The target is a BPSL0067 family protein from Oxalobacteraceae.

Target sequence: MPYTAKKNFTEQAKIFGNGQCVALVRELTGAPASSTWREGDKLVDLLEINAPIAAGTAIATFFDGRYPNWPHGNHAAIFLRWVSNGIEVFHQWKGKAPHRRVLYFGRSQAQTFLRAEHYSVVK

Starting nanobody, numbered sequentially along the chain: QLQLVETGGGLVKPGGSLRLSCVVSGFSVFPISIAWVRQAPGKELEWVSSIFYVLNRLKYEDSVKGRFTISTDNAKNTLYLQMSSLKPEDTAVYYCARGNSPTDPRAADHWGQGTQVTVSS

A model of the two together, with the target as the first chain:
């Protein structure tokens, strides 16, 4: 079952937890420790079949079905909505306060965590 | 601003072939999917075929499988629809359309002007 944030979560101006991306996701959605996460539906697959996904849903990059404990190269965020050619998310990372951002799908040379096709629902 | 331009329509006899082209320009981020959609006179829009670029997947409506082939020339930002074994019921205006959903023409947010395909004796 997906982890979903409470309403009005983007109105908060504070840093969540230790300021890392997982801390924001866990605090807003009640998701457990990221070592326990399993890869749910990929956003590209949901988009391909026009399947619904709720605003506030926890999403992350996965490696081999798991969220790795790497110092970099993995990321977690809150899904807000589909936008033209991408998704809008709410996230933070060390050194960057919580904010909204558009992540695009496609053939760009952008870093992995900025590309929407690398994200799946956390379950 | 995103533009889609279709070419390659025409008059062809049943059993014949045509290749349609869709040239994509004016994008800041390349579309994640582009669909071929057709409309016969007096009929509703009908999804025909799509490419879902992000997964490099090709999709076809059942009645055209085996007869139509979608392909791309990425260097020219062009999508092709090779139509073979054409039937009179394939007569329609063919559009290329961009949207996030590869198979729902009602979700398309950009359309070309269309190219007429007529299959007649």
């Amino acid at each position: 079952m997906p982890y979903t944030a409470k309403k009005n979560f983007t109105e908060q101006a504070k840093i969540f937890g230790n300021g890392q991306c997982v801390a924001l996701v866990r605090e807003l959605t009640g998701a457990p420790a990221s070592s326990t996460w399993r890869e749910g539906d990929k956003l590209v697959d949901l988009l391909e079949i026009n399947a619904p996904i709720a605003a506030g849903t926890a999403i992350a990059t996965f490696f081999d079905g798991r969220y790795p404990n790497w110092p970099h190269g993995n990321h977690a965020a809150i899904f807000l909505r589909w936008v033209s050619n991408g998704i809008e998310v709410f996230h933070q990372w060390k050194g960057k306060a919580p904010h909204r951002r558009v992540l695009y799908f496609g053939r760009s040379q952008a870093q992995t965590f900025l590309r929407a096709e690398h994200y799946s629902v956390v379950k | 601003q995103l533009q889609l331009v279709e070419t390659g329509g025409g008059l062809v006899k049943p059993g014949g072939s045509l290749r349609l082209s869709c040239v994509v320009s004016g994008f800041s981020v390349f579309p994640i999917s582009i669909a071929w959609v057709r409309q016969a006179p007096g009929k509703e829009l009908e999804w025909v075929s799509s490419i879902f670029y992000v997964l490099n997947r090709l999709k076809y409506e059942d009645s055209v499988k085996g007869r139509f082939t979608i392909s791309t020339d990425n260097a020219k930002n062009t999508l092709y629809l090779q139509m073979s074994s054409l039937k009179p019921e394939d007569t329609a205006v063919y559009y290329c359309a961009r949207g996030n959903s590869p198979t729902d023409p009602r979700a398309a947010d950009h359309w070309g002007q269309g190219t007429q395909v007529t299959v007649s004796s």

Every structure here is computed, and every binding outcome is inferred from those predictions rather than measured.

The I32→F variant's predicted affinity sinks below that of the starting nanobody, which remains the parent sequence. Binder I32, in CDR1, rests against target N85 and F105 and makes a backbone hydrogen bond to N85. With phenylalanine there, the binder cannot be placed reliably on the target, suggesting that a rigid aromatic ring fits this space poorly.

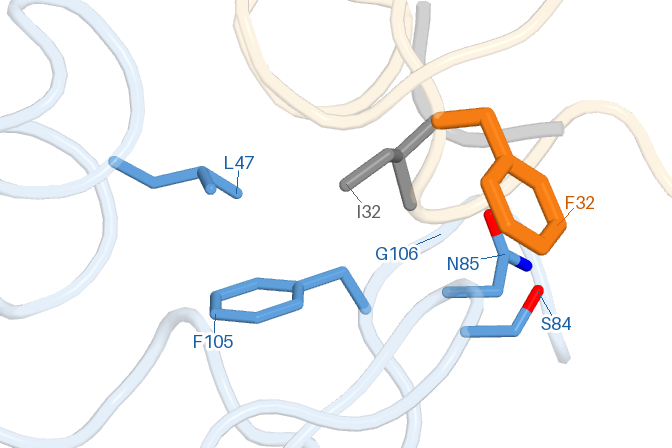
I32→F is laid onto the parent pose near target N85 and F105, with the old side chain gray, the new one orange and target residues blue. Only one of the repeated predictions is pictured each time, with dashes for its possible hydrogen bonds; some don't hold up in repeat predictions, and the text doesn't count them.

In the D104→S variant, predicted recognition of the target is poorer than in the parent sequence. Binder D104, in CDR3, only grazes target N50, yet the serine design has no dependable binding pose. So faint a contact does not explain the loss.

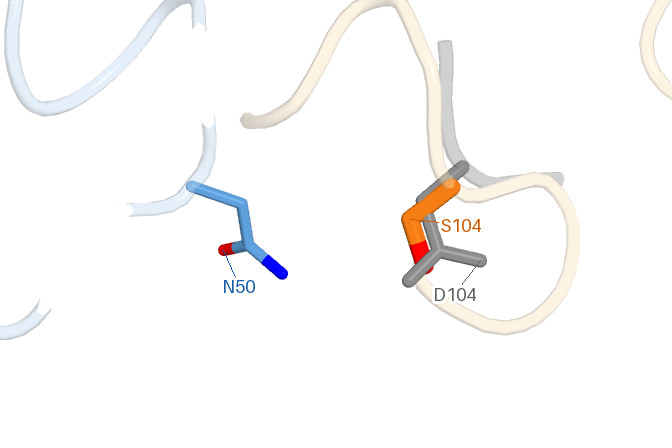
D104→S is shown beside target N50.

The modelled grip of the V54→L variant neither tightens nor loosens. In CDR2, binder V54 lies against target V44, F105 and E117. Leucine keeps the hydrophobic partners but gives up E117, and the backbone hydrogen bond from binder F30 to target N85 also disappears. Either aliphatic side chain seems to suit this patch, and the parent sequence is retained.

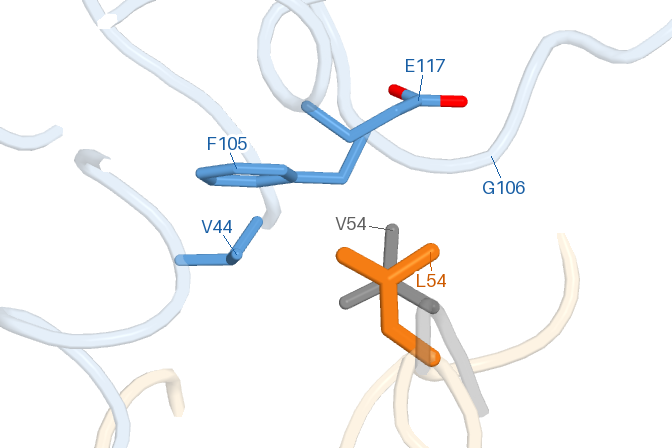
V54→L is shown with target V44, F105 and E117.

Following I32→V/F52→M/N100→D, the binder is expected to bind more weakly, and its placement becomes uncertain. Valine shortens the side chain facing target N85 and F105, while methionine replaces the CDR2 ring covering target V44, L47 and E48. Binder N100, in CDR3, touches target L47 and S84 and hydrogen bonds to the backbone of V83 and N85; aspartate lacks its side-chain donor and adds a charge. Any of these substitutions could be responsible.

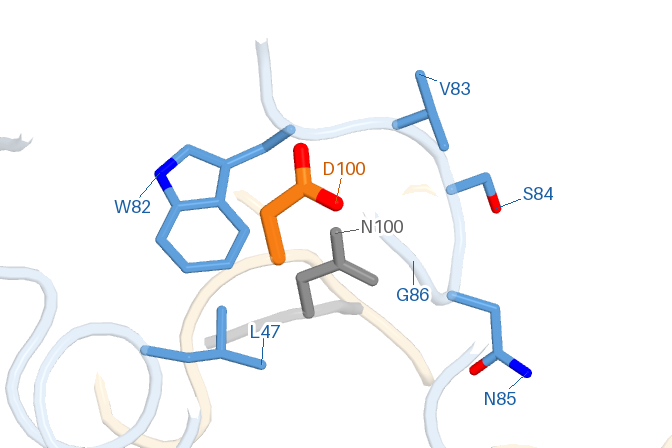
N100→D is laid onto the parent pose near target L47, V83, S84 and N85.

Where L55→Q/K59→Y/D104→T is made, computed affinity is preserved. In CDR2, glutamine leans on target V44 as leucine does, and tyrosine stays against target E48, exchanging the lysine's salt bridge for a hydrogen bond. Threonine, like aspartate, just brushes target N50. These positions appear to allow some variety, but the substitutions are not carried forward.

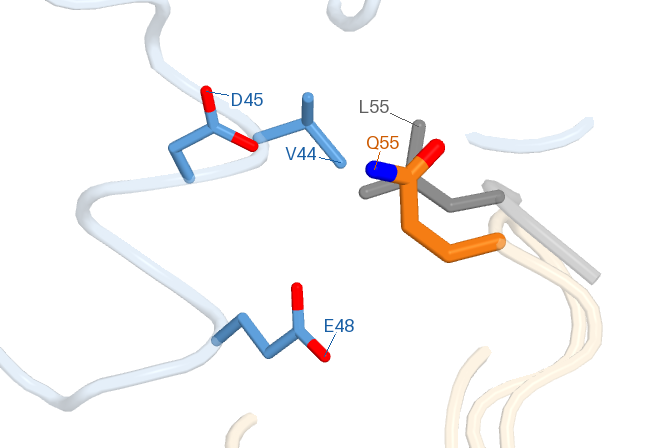
L55→Q is shown with target V44, D45 and E48.

The V29→D/V54→D/R57→P variant's predicted affinity falls below that of the parent sequence, and no convincing complex emerges. Aspartates replace binder V29, a CDR1 contact with target Y104, and binder V54, which meets hydrophobic residues and the acidic target E117. Proline removes the CDR2 arginine that pairs with target E48. Buried charge, repulsion and a lost salt bridge are all plausible costs.

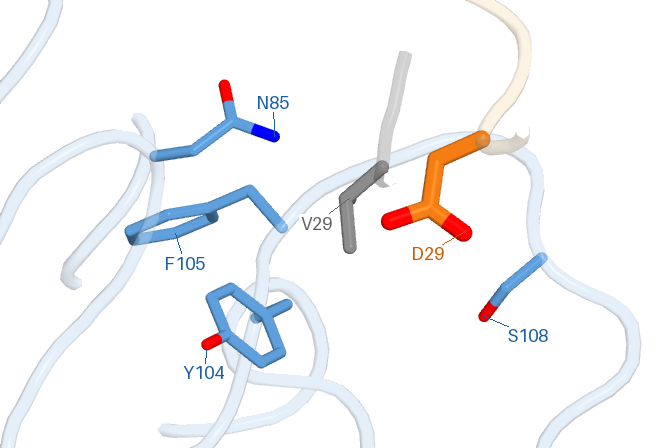
V29→D is laid onto the parent pose near target N85, Y104 and F105.

In the V29→D/P31→L/S101→M variant, modelled recognition is poorer than in the parent sequence. Charge again replaces the valine against target Y104. Binder P31 in CDR1 scarcely reaches target N85, and binder S101 in CDR3 skims target L47 and N50; both become bulkier. Without a trustworthy pose, the effects of charge and size cannot be separated.

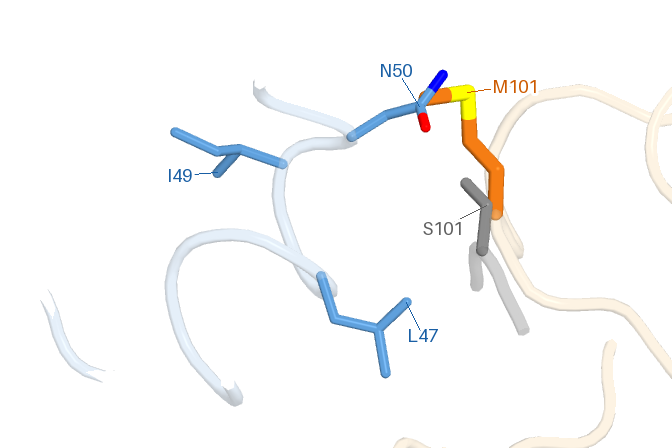
S101→M is laid onto the parent pose near target L47, I49 and N50.

The predicted grip of the P31→G/V54→A/P105→I variant loosens, and its position on the target is unresolved. Alanine offers less surface to target V44 and F105. Binder P31 makes little contact and binder P105, in CDR3, makes no lasting one, but prolines restrict the backbone, so extra loop flexibility may also contribute.

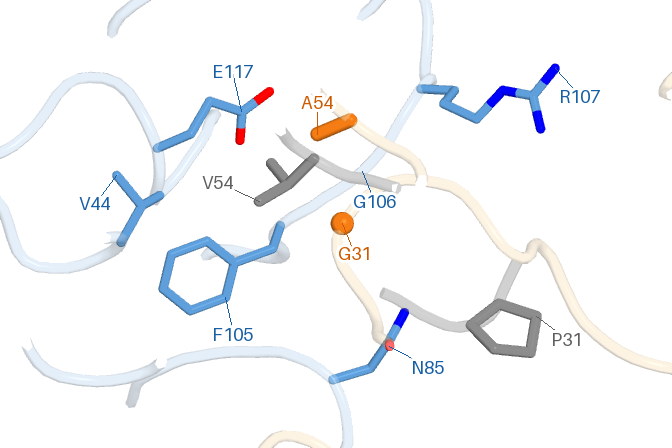
V54→A and P31→G are laid onto the parent pose near target V44, N85 and F105.

Following P31→L alone, the binder is predicted to bind more weakly, again without a reliable pose. This design isolates a residue that hardly meets target N85. A reasonable inference is that the proline shapes CDR1 for its neighbours, consistent with the losses in both earlier designs that replace it.

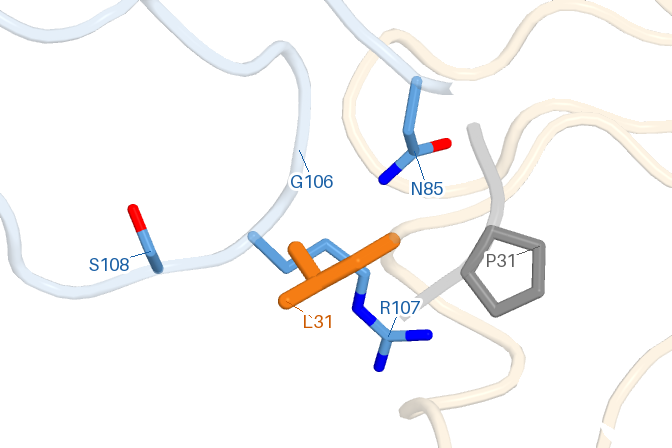
P31→L is laid onto the parent pose near target N85, G106 and R107.

Where I32→L/V54→L/P105→V is made, computed affinity climbs, and this design becomes the parent sequence. Binder L32 still nestles against target N85 and F105, though without the backbone hydrogen bond, and binder L54 covers target V44 and F105. Binder V105 has no persistent contact, but its neighbour D104 now settles against target N50. Since V54→L alone is neutral, the gain probably comes from the other substitutions or from the combination.

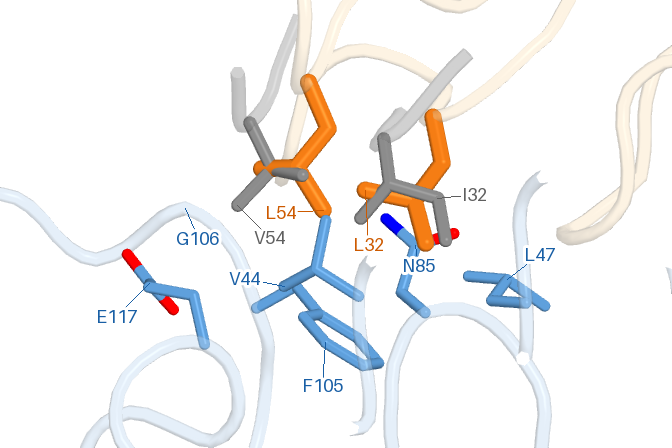
I32→L and V54→L are shown with target V44, L47, N85 and F105.

The N100→S variant's predicted affinity sinks far below that of the new parent sequence, and no binding mode can be assigned with confidence. Serine is polar but shorter than asparagine, and probably cannot bridge the backbone of target V83 and N85 while touching L47. The earlier loss in the design containing N100→D also fits a need for the amide.

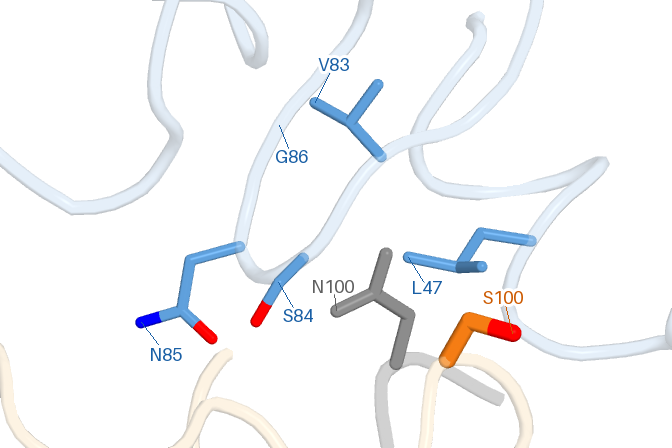
N100→S is laid onto the parent pose near target L47, V83 and N85.

In the F30→W/L54→P/S101→T variant, modelled recognition is far poorer, with no settled pose. In this parent sequence, binder F30 in CDR1 only brushes target N85, and binder S101 only brushes target L47 and N50. Proline is a natural suspect, because it removes the leucine against target V44 and F105 and constrains CDR2, but the larger tryptophan and branched threonine may matter too.

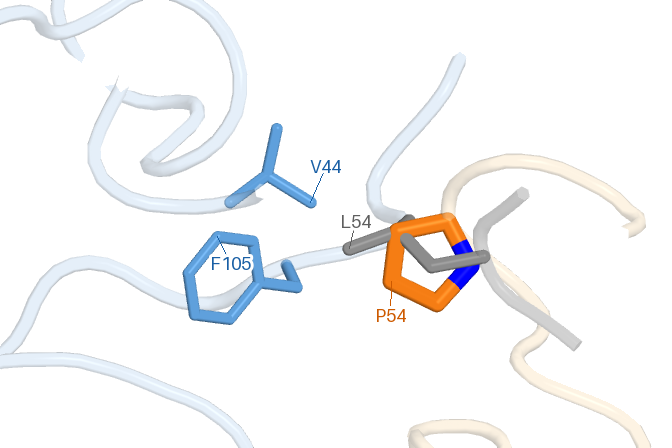
L54→P is shown with target V44 and F105.

The predicted grip of the A108→M variant tightens, and it becomes the parent sequence. Neither alanine nor methionine at this CDR3 position touches the target consistently, so the contacts do not explain the gain. An indirect effect on loop shape is possible.

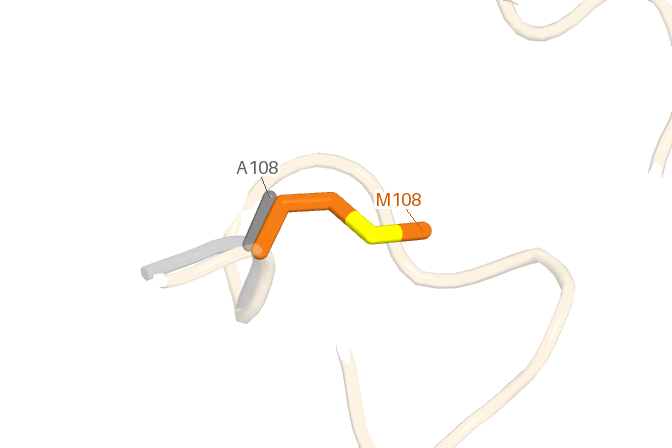
A108→M is shown with no target residue near enough to draw.

Following P102→K, the binder is expected to bind much more weakly. Binder P102, in CDR3, sits against target E48. A lysine might seem a good partner for that acid, but the design yields no credible pose. The proline's compact shape or backbone restraint probably matters more than a complementary charge.

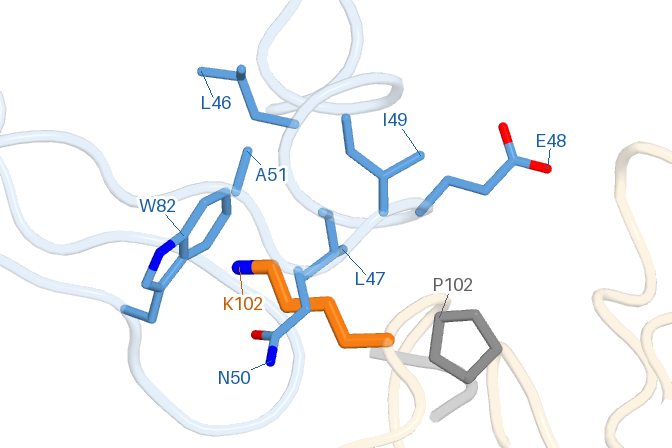
P102→K is laid onto the parent pose near target L47, E48 and N50.

Where V29→S/F30→S/K59→R is made, computed affinity drops sharply. In the parent sequence, binder V29 lightly touches target N85, while binder F30 makes a backbone hydrogen bond to N85 and lies on target G106. Neither serine holds a contact. Arginine keeps the salt bridge to target E48 but loses the lysine's packing. Elsewhere, binder D104 gains a hydrogen bond to target N50, and binder D109 loses one to target S84. Disengagement of this part of CDR1 is a likely cause, though it is not isolated.

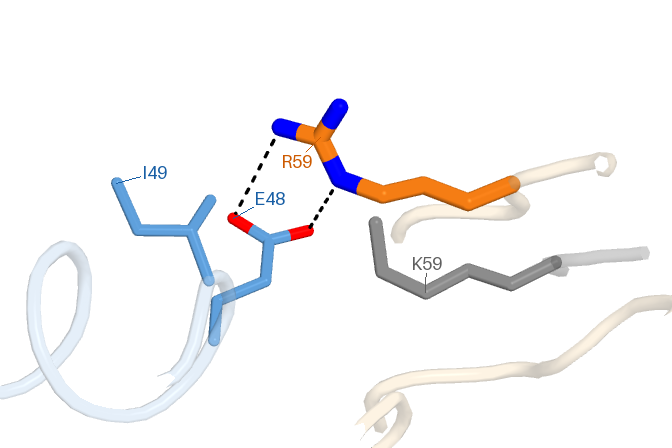
K59→R is shown with target E48 and I49.

The L32→M variant's predicted affinity rises above that of the parent sequence, and the substitution is kept. Methionine meets the same target residues as leucine, N85 and F105, so no new partner accounts for the gain. Its flexible, unbranched chain may fit them more closely than a branched chain or a rigid ring can.

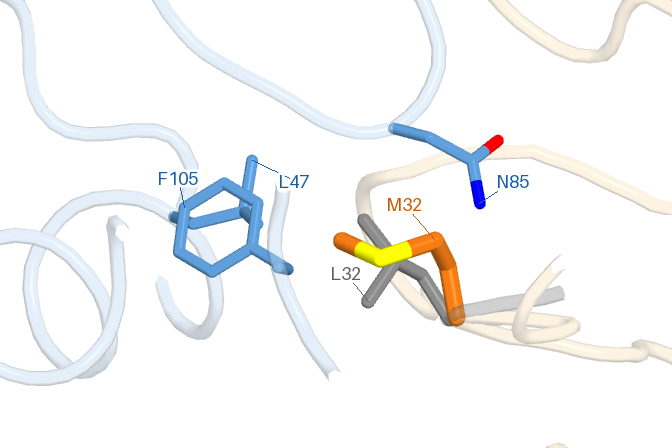
L32→M is shown with target L47, N85 and F105.

The best design overall carries I32→M/V54→L/P105→V/A108→M. It is predicted to bind far better than the starting nanobody, with moderate confidence in the modelled interface.

Its sequence: QLQLVETGGGLVKPGGSLRLSCVVSGFSVFPMSIAWVRQAPGKELEWVSSIFYLLNRLKYEDSVKGRFTISTDNAKNTLYLQMSSLKPEDTAVYYCARGNSPTDVRAMDHWGQGTQVTVSS

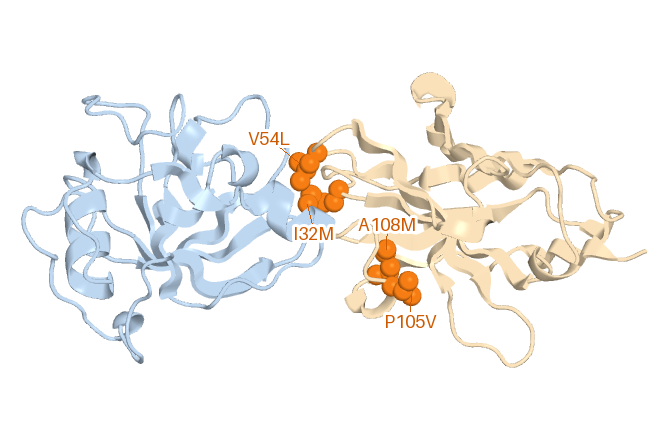
The whole final complex is shown with the target pale blue, the binder pale orange and side chains that differ from the start as orange spheres.

The predictions favor a binder that covers target V44, L47 and F105 with hydrophobic side chains: methionine at binder position 32, leucine or valine at 54, and the retained F52. Binder F30 adds contact with target N85 and G106. Around this patch, binder R57 and K59 form salt bridges with target E48, although a design with tyrosine at 59 holds level. Binder position 100 favors asparagine, which hydrogen bonds to the backbone of target V83 and N85. In the best design, further hydrogen bonds run from binder R98 to target S84 and N85, and from binder S101 and T103 to target N50.

The predictions also favor keeping binder P31 and P102 and placing methionine at 108, perhaps for loop shape. They argue directly against phenylalanine at binder position 32, serine at 100 or 104, and lysine at 102. Less certainly, because the substitutions come in groups, they disfavor small polar or acidic residues at 29, serine or tryptophan at 30, and aspartate, alanine or proline at 54.